Shaping a minibinder against a GNAT acetyltransferase

A protein surface built from strands and loops poses a mixed chemical problem. Its polar groups are already satisfied by water, so a binder must replace the hydrogen bonds it displaces while also fitting the greasy side chains among them. Here that surface belonged to a GNAT family acetyltransferase from Archangiaceae, and the binder was a 78-residue miniprotein. All structures and binding outcomes below were computed predictions, and none was measured.

The target sequence, possibly one domain of the protein: MFPVENGQVKRLGADDAPALQSLLERCRDFLELTHEAPRPDEAEHFLANLPEGKTLEDKFVLGLYADGTSELAGVIDIVRHWPVRDEWIIGTFLLDPTHRNAGLGAHVHRQLEGWVRNQGATGLRLVVQQQNPGALRFWQRQGYTITGQTHQRTRTRENVIHLLHKPLGA

The starting binder: NRYIKAAIWYYPGGVNLFVLVYDRKTGAALRDVLFPFDRPLSDIEVTLIDDDRSLLVRYRDVETGEYGSRRHKLDIPD

Modelled complex:
């Protein structure tokens, strides 16, 4: 897919669901910060879910493998041409805390950005829950700006969601 | 004086509706709005109301068959 230092990036498919499920379970506490704990079939839904009008050709689930390990150290879920043509949305950008080092997230994001730009992307989008201020600071350091905010009410909580955008190629 | 584009992401437990709001004269992007719903919906329609100061989302709840709506004030200056 694209190069990263001290690791490899591979596009995941249905056969990778067990490895992805293991990663999601290892990141349970972080995931519970922003939504429910992972279901036993969470990885299968993660690999298969699509926005309206898209196919699996538009969806890229990218597994990060650190050098010297066969376990996933991270995953990126990204969809092209959504919400509008030539923009890409990051659904998930998750690094296993046990494989994290200083600057890994920023490095991986820089490589991802270059890769989507070479494919004609004019912008990247994502959302950040308010209860995750570390993620908000991280994305702002990558050059994203807040373009909107909404309130989410669930049965168990009320969340503020920040919508972020980074123009590419301007 | 504004227009919108909407994109819908259906998933097993719900719907994410993304709405982008633009200035009609300049084409400038004014605001992005996400409407998360924790239940399956159909017949989703999004319109500008209150002189383009708010969004109205109308929908049908798939499980109950009932129609519902949600308003969102845009809080865009001018």
């Amino acid at each position: 897919m694209f190069p990263v230092e001290n690791g490899q990036v591979k596009r995941l498919g249905a056969d990778d669901a067990p490895a992805l499920q293991s990663l999601l379970e290892r990141c349970r506490d972080f995931l519970e910060l922003t939504h429910e704990a992972p279901r036993p079939d969470e990885a299968e839904h993660f690999l298969a879910n699509l926005p309206e009008g898209k196919t699996l050709e538009d969806k890229f689930v990218l597994g990060l493998y650190a050098d010297g390990t066969s376990e996933l150290a991270g995953v990126i879920d990204i969809v092209r041409h959504w919400p509008v043509r030539d923009e890409w949305i990051i659904g998930t950008f998750l690094l296993d805390p046990t494989h994290r080092n200083a600057g890994l997230g920023a490095h991986v994001h820089r490589q991802l950005e270059g890769w989507v730009r070479n494919q004609g992307a004019t912008g990247l989008r994502l959302v950040v829950q308010q209860q995750n201020p570390g993620a908000l600071r991280f994305w702002q350091r990558q050059g994203y700006t807040i373009t909107g905010q909404t309130h989410q009410r669930t049965r168990t909580r009320e969340n503020v969601i920040h919508l972020l955008h980074k123009p590419l190629g301007a | 004086n504004r227009y919108i584009k909407a994109a819908i992401w259906y998933y097993p437990g719900g719907v994410n509706l993304f709405v982008l709001v633009y200035d009609r004269k300049t084409g400038a992007a004014l605001r992005d709005v996400l409407f998360p719903f924790d239940r399956p919906l159909s017949d989703i329609e999004v319109t500008l109301i209150d002189d383009d100061r708010s969004l109205l989302v109308r929908y049908r709840d798939v499980e109950t068959g009932e129609y519902g709506s949600r308003r969102h004030k845009l809080d865009i200056p001018d």

Each variant was made from the running best and compared with it. At first that was the starting binder, which could not be placed on the target with confidence.

The first variant tried A7L/I8L/R31M, and predicted binding dropped. These substitutions put leucines in the binder's first strand and removed a positive charge from its third. Neither parent nor variant had a reliable pose, so contacts could not explain the loss.

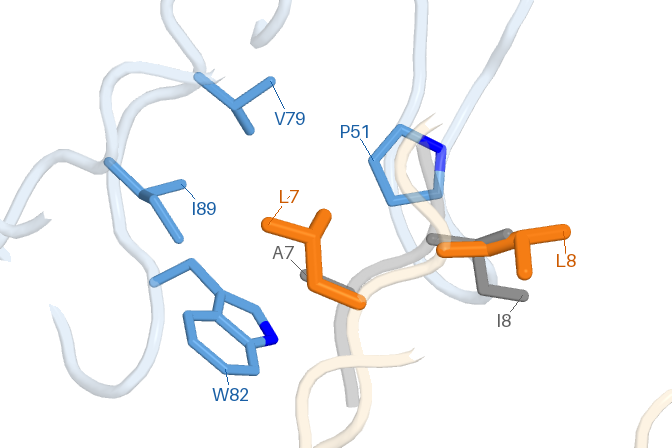
A7L and I8L near target P51, V79, W82 and I89, with the old binder laid onto the new pose; old side chains are gray, new ones orange and target residues blue. These views use one predicted model apiece and draw its polar contacts as dashes; the text counts only contacts that most of the models share.

When R31T/R70E was modeled, the complex was greatly stabilized, and this became the running best. A credible pose appeared, with binder T31 hydrogen-bonding to the backbone of target T147, and binder E70, on the sixth strand, grazing target H151, R153 and T154. Removing two arginines may have eased repulsion from the target's own arginines, although neither substitution was tested alone.

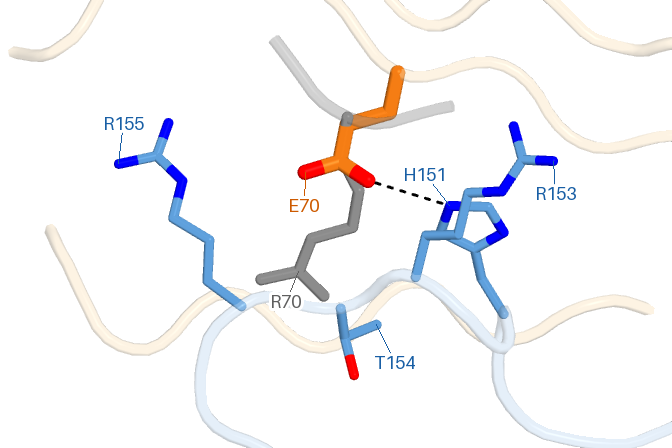
R70E beside target H151, R153, T154 and R155.

With L34E/P36H installed, the design was predicted to be a far inferior binder and lost its defined pose. Binder L34 had paired its backbone with target Q149 and H151, as neighboring sheet strands do, while resting against T150, I161 and L163. Binder P36 had touched target T150 and T154. Burying a carboxylate among hydrophobic residues was a plausible cost.

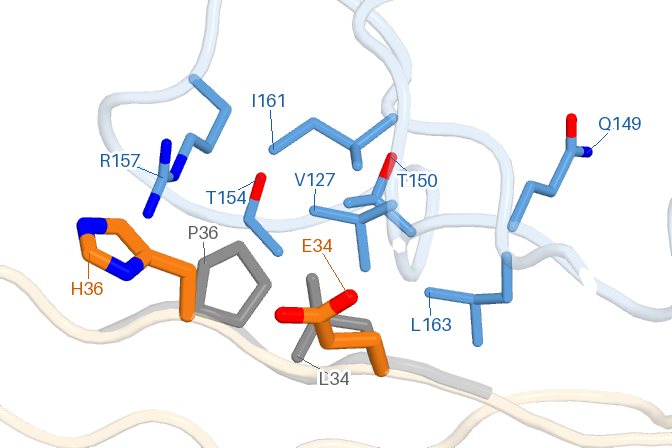
L34E/P36H laid onto the earlier pose, near target T150, T154, I161 and L163.

Predicted binding went down sharply with D38E/Y59F/E70P, and no reliable placement remained. Binder D38, in a loop, had touched target T156, whereas binder Y59 had no consistent contact and E70 only glancing ones. Proline lacks a backbone amide hydrogen and may have disturbed the sixth strand.

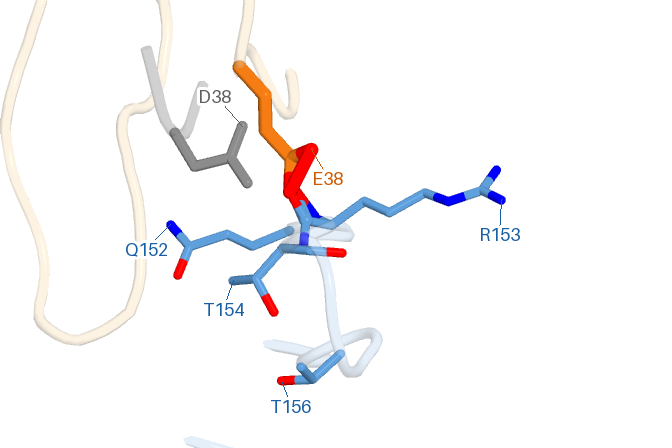
D38E near target Q152, R153, T154 and T156.

Against the running best, the computed outcome for P36Q was a loss. Glutamine gave up proline's contacts with target T150 and T154, but paired its backbone with H151 and R153 and touched Q152. Elsewhere, binder D32 lost its backbone bond to target T147, and binder V33 and F35 left target H151. Those losses may have outweighed the new pairing.

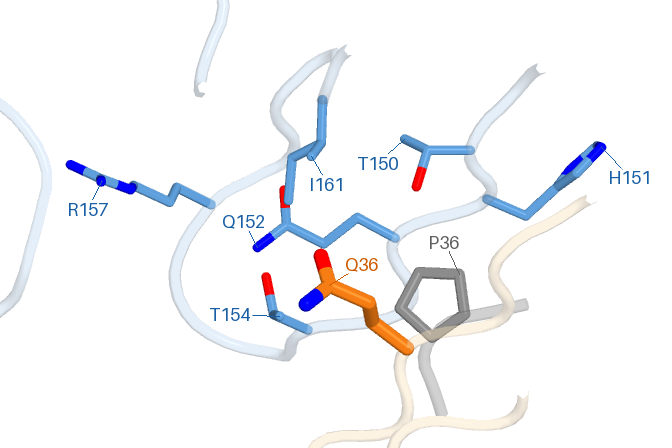
P36Q among target T150, H151, Q152, T154 and I161.

With K5Q/I8S/L34M, the binder's modeled hold loosened greatly, and its position became uncertain. Binder K5 had touched target V84, binder I8 had bonded backbone to backbone with target E52, and binder L34 had lain against target I161 and L163. Separate parts of the interface changed together, so the blame could not be assigned.

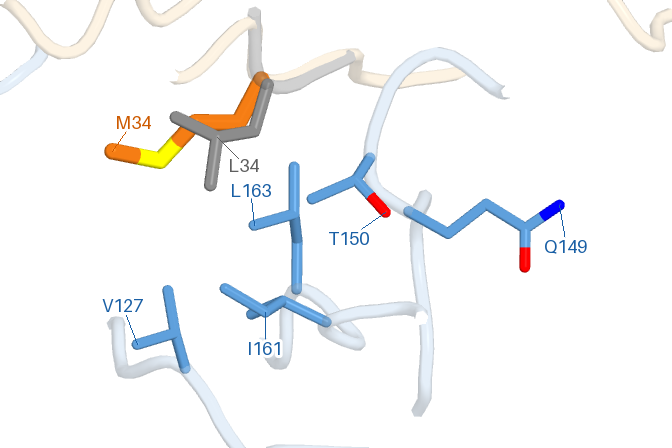
L34M laid onto the earlier pose, near target V127, T150, I161 and L163.

The next variant tried L20I/D32E/D38E, and computed binding fell. On the binder's second strand, I20 kept target P83 but lost V84. Binder E32 retained the salt bridge to target R125, while its backbone bond moved from T147 to Q149. Binder E38 added hydrogen bonds to target T156, apparently too little compensation, since binder K5 and W9 also lost contacts.

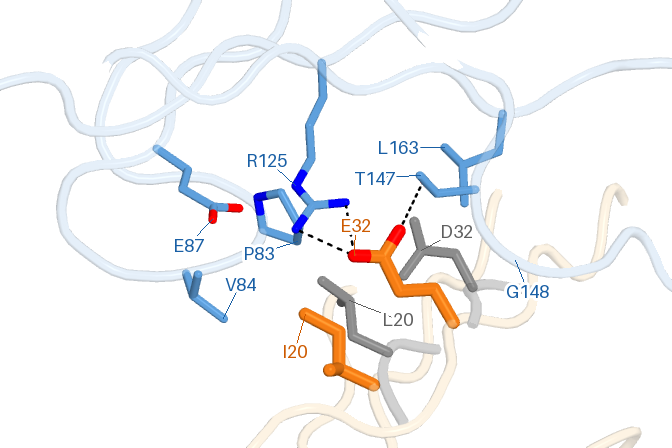
D32E and L20I near target P83, V84, R125 and T147.

When K5I/A7G/L20F was modeled, the complex was stabilized, and all three substitutions were carried forward. Binder I5 still touched target V84, while G7 only brushed W82, where alanine had met both W82 and P83. Binder F20 gave up target V84 but spanned W82, P83, R125 and L163. Its broad ring plausibly covered this largely hydrophobic patch better, though its contribution was not isolated.

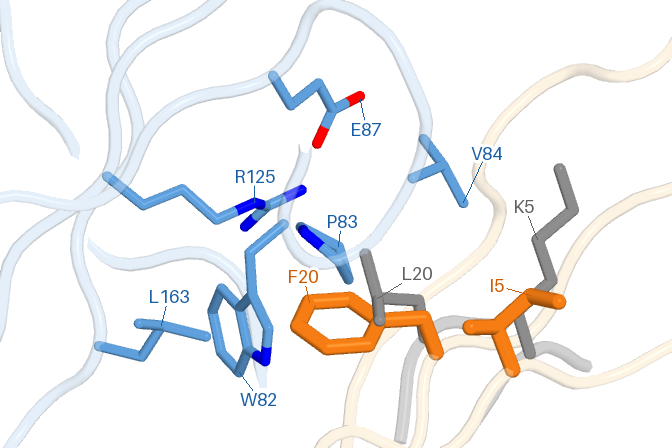
L20F and K5I beside target W82, P83, V84, R125 and L163.

With P36Q installed on this new background, the design was predicted to be a superior binder and became the running best. Binder Q36 again traded contact with target T154 for backbone pairing with H151 and R153. This time it also kept target T150, lay against V160 and I161, and hydrogen-bonded to the backbone of N159 and I161. The same substitution had lost earlier, so the changes at binder positions 5, 7 and 20 probably seated the binder where the glutamine amide could find partners.

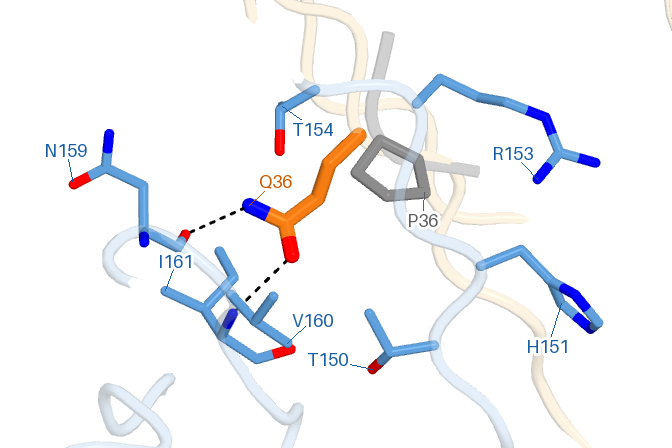
P36Q among target T150, H151, R153, N159, V160 and I161.

Expected binding went down steeply with D32F/L34I/E70D, and the pose shifted. Binder F32 touched target L163 but lost aspartate's hydrogen bonds to T147 and Q149. Binder I34 kept target I161 without leucine's backbone pairing, and the shorter D70 lost a salt bridge to target R153. Even the conservative substitutions thus came with lost polar contacts.

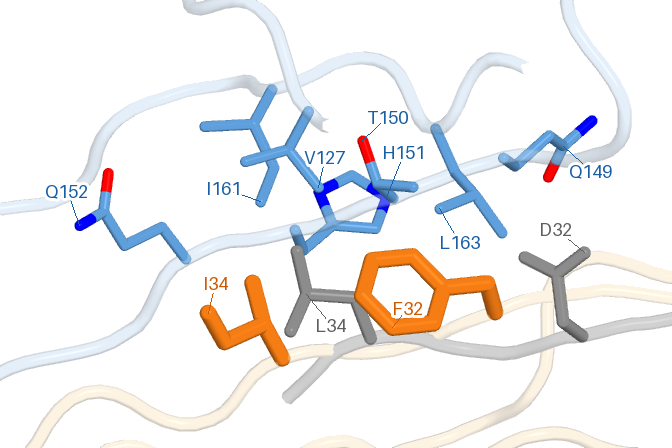
D32F and L34I near target Q149, T150, H151, I161 and L163.

The predicted outcome for F18W/Q36I, relative to the running best, was a large loss. Binder W18 kept phenylalanine's contacts with target W82, V127 and L163 and added P83, I89 and R125. Binder I36, however, lost the hydrogen bonds to target R153, N159 and I161. Wider aromatic contact seemingly could not replace them.

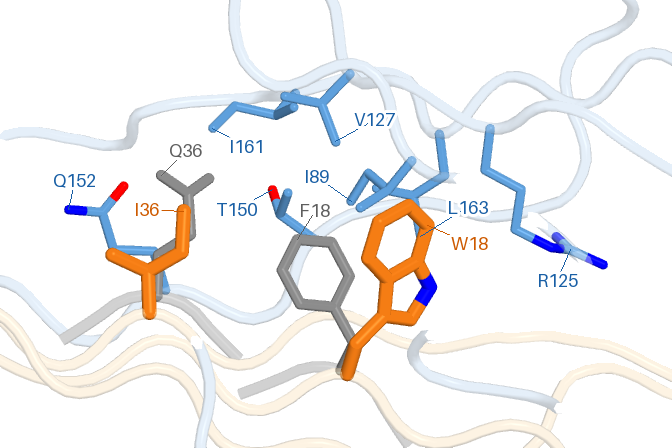
Q36I and F18W near target I89, R125, V127, Q152 and I161.

With F18I/Q36M, the computed hold on the target loosened markedly. Binder I18 exchanged target V127 for P83, and binder M36 touched target N159 and I161 without any of glutamine's hydrogen bonds. Methionine has similar reach but no amide, which suggested that filling the space was insufficient, although the lost ring at position 18 may also have mattered.

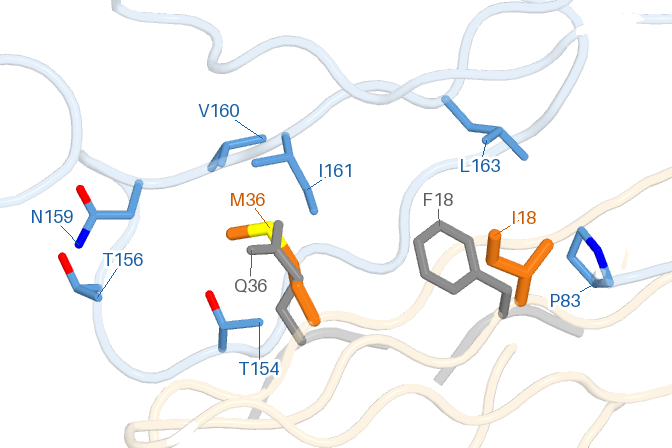
Q36M and F18I near target P83, N159, V160, I161 and L163.

F35W was tried alone, and predicted binding dropped sharply. Both rings rested against target H151, so the local contact explained little. Elsewhere, binder Q36 lost contact with target T150 and its bond to N159, and binder R39 approached the like-charged target R155. The larger ring may have nudged its neighbors out of place.

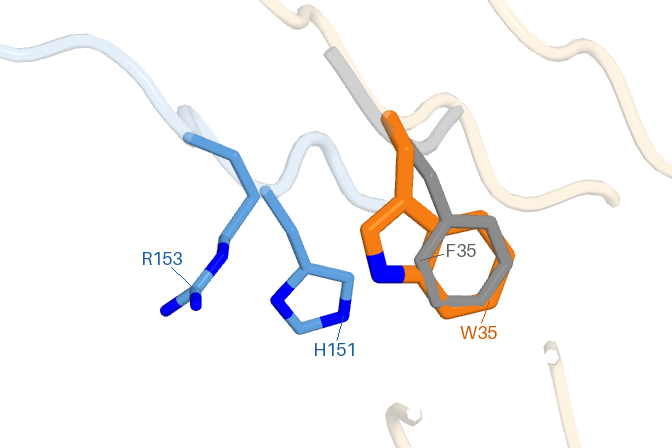
F35W beside target H151 and R153.

When W9E/F18Y was modeled, the complex was strongly destabilized and adopted a different pose. Binder W9 had nestled among target N49, L50, P51, W82 and I89, whereas E9 formed a salt bridge with target R125 and a hydrogen bond with T147. Binder Y18 lost target V127. Removing the tryptophan probably released an anchor that had set the binder's orientation.

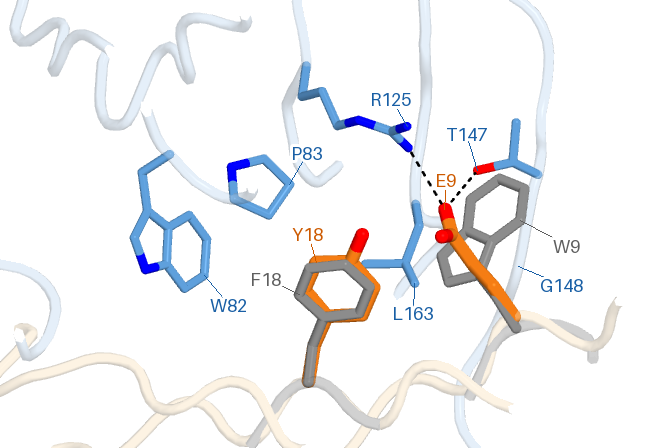
W9E/F18Y near target W82, P83, R125 and T147, with the old binder laid onto the new pose.

With I8T/F20S/D38P installed, the design was expected to be a much poorer binder, and no dependable pose emerged. Serine could hardly cover the patch that binder F20 had occupied. Binder D38 had paired its backbone with target R153 and formed a salt bridge with R155, and proline offered neither an amide hydrogen nor a charge. Either change could have been costly, as could the one beside target E52.

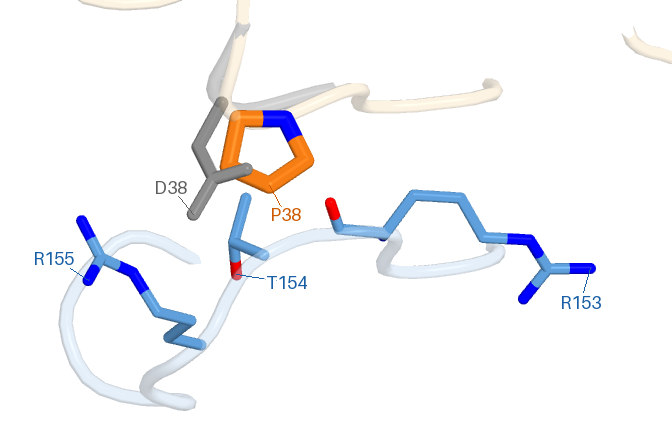
D38P laid onto the earlier pose, beside target R153, T154 and R155.

Modeled binding went down with I8K/V33R. Binder K8 kept the backbone bond to target E52 and added a salt bridge, while R33, like the valine before it, only skimmed the target. Meanwhile, binder F18 lost target L163 and binder F20 lost target W82. The new charge pair may have been worth less than that aromatic contact.

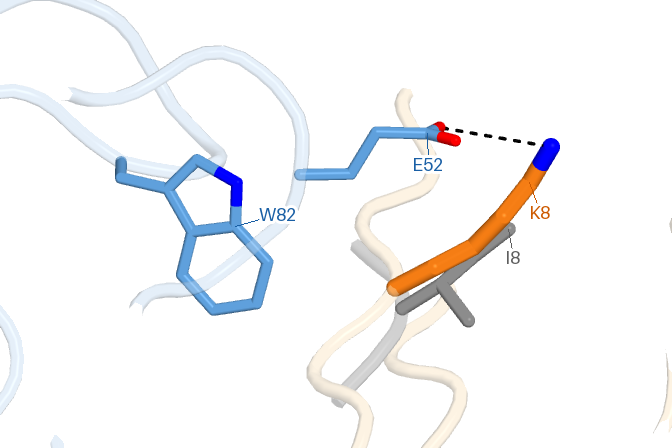
I8K near target E52 and W82.

Compared with the running best, Q36T gave a large predicted loss. Threonine merely grazed target T150, H151, R153 and T154, and all of glutamine's hydrogen bonds disappeared. This lone substitution gave the clearest sign that polarity was not enough here, probably because a short, branched side chain could not reach the backbone of target N159 and I161.

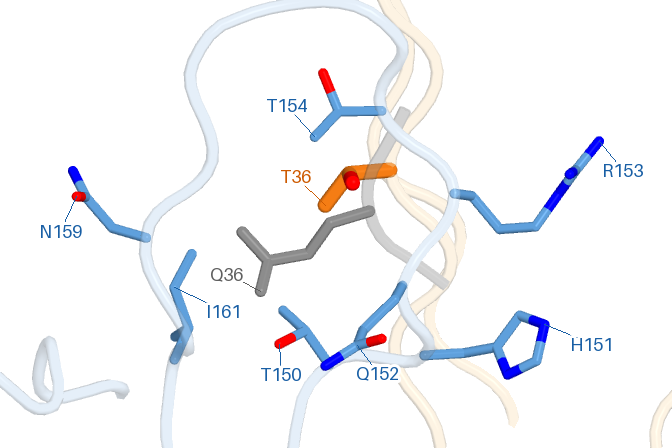
Q36T among target T150, H151, R153, N159 and I161.

With I8K/D32Q/Q36P, the predicted hold loosened greatly. Binder K8 again formed a salt bridge with target E52, and binder Q32 preserved the hydrogen bonds to target T147 and Q149. Proline at binder position 36 touched target T150 and R155 but made none of glutamine's hydrogen bonds, a likely contributor to the loss.

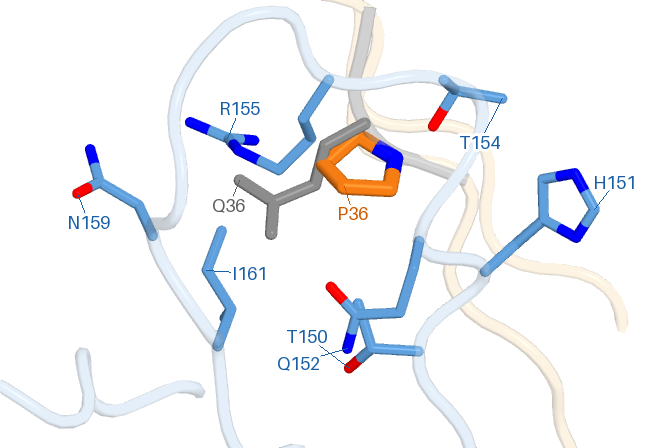
Q36P near target T150, H151, R155, N159 and I161.

The best design overall was the ninth variant, which carried K5I/A7G/L20F/R31T/P36Q/R70E and was predicted to bind far better than the start, with a confidently modeled interface.

Its sequence: NRYIIAGIWYYPGGVNLFVFVYDRKTGAALTDVLFQFDRPLSDIEVTLIDDDRSLLVRYRDVETGEYGSERHKLDIPD

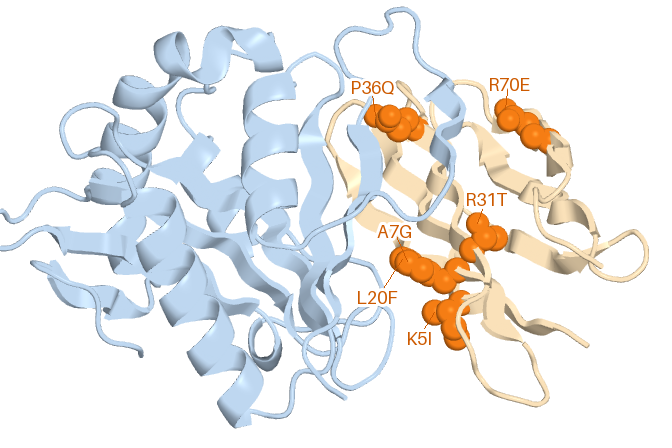
The whole final complex, with the target pale blue, the binder pale orange and the side chains that differ from the start as orange spheres.

Taken together, the predictions favored a binder that combined hydrophobic coverage with strand pairing. Aromatic side chains at binder W9, F18 and F20, supported by I5, covered the target surface around W82, P83, I89, V127 and L163, while the backbone of binder I8 held target E52. Binder D32, L34, Q36 and D38 paired their backbones with target Q149, H151 and R153. Along that stretch, the preferred side chains were aspartate at 32 to bond with target T147, leucine at 34 against target I161, phenylalanine at 35 against target H151, and glutamine at 36 to reach the target backbone, though glutamine helped only once K5I/A7G/L20F was present. Acidic binder D38 and E70 complemented target R155 and R153.

The predictions disfavored tryptophan at binder position 35 and threonine at 36. They also went against combinations that put charged or small polar residues at 9, 20 or 34, introduced proline at 38 or 70, or otherwise replaced the established Q36. Added salt bridges and larger rings brought no predicted gain when existing strand pairing or aromatic contacts were lost alongside them.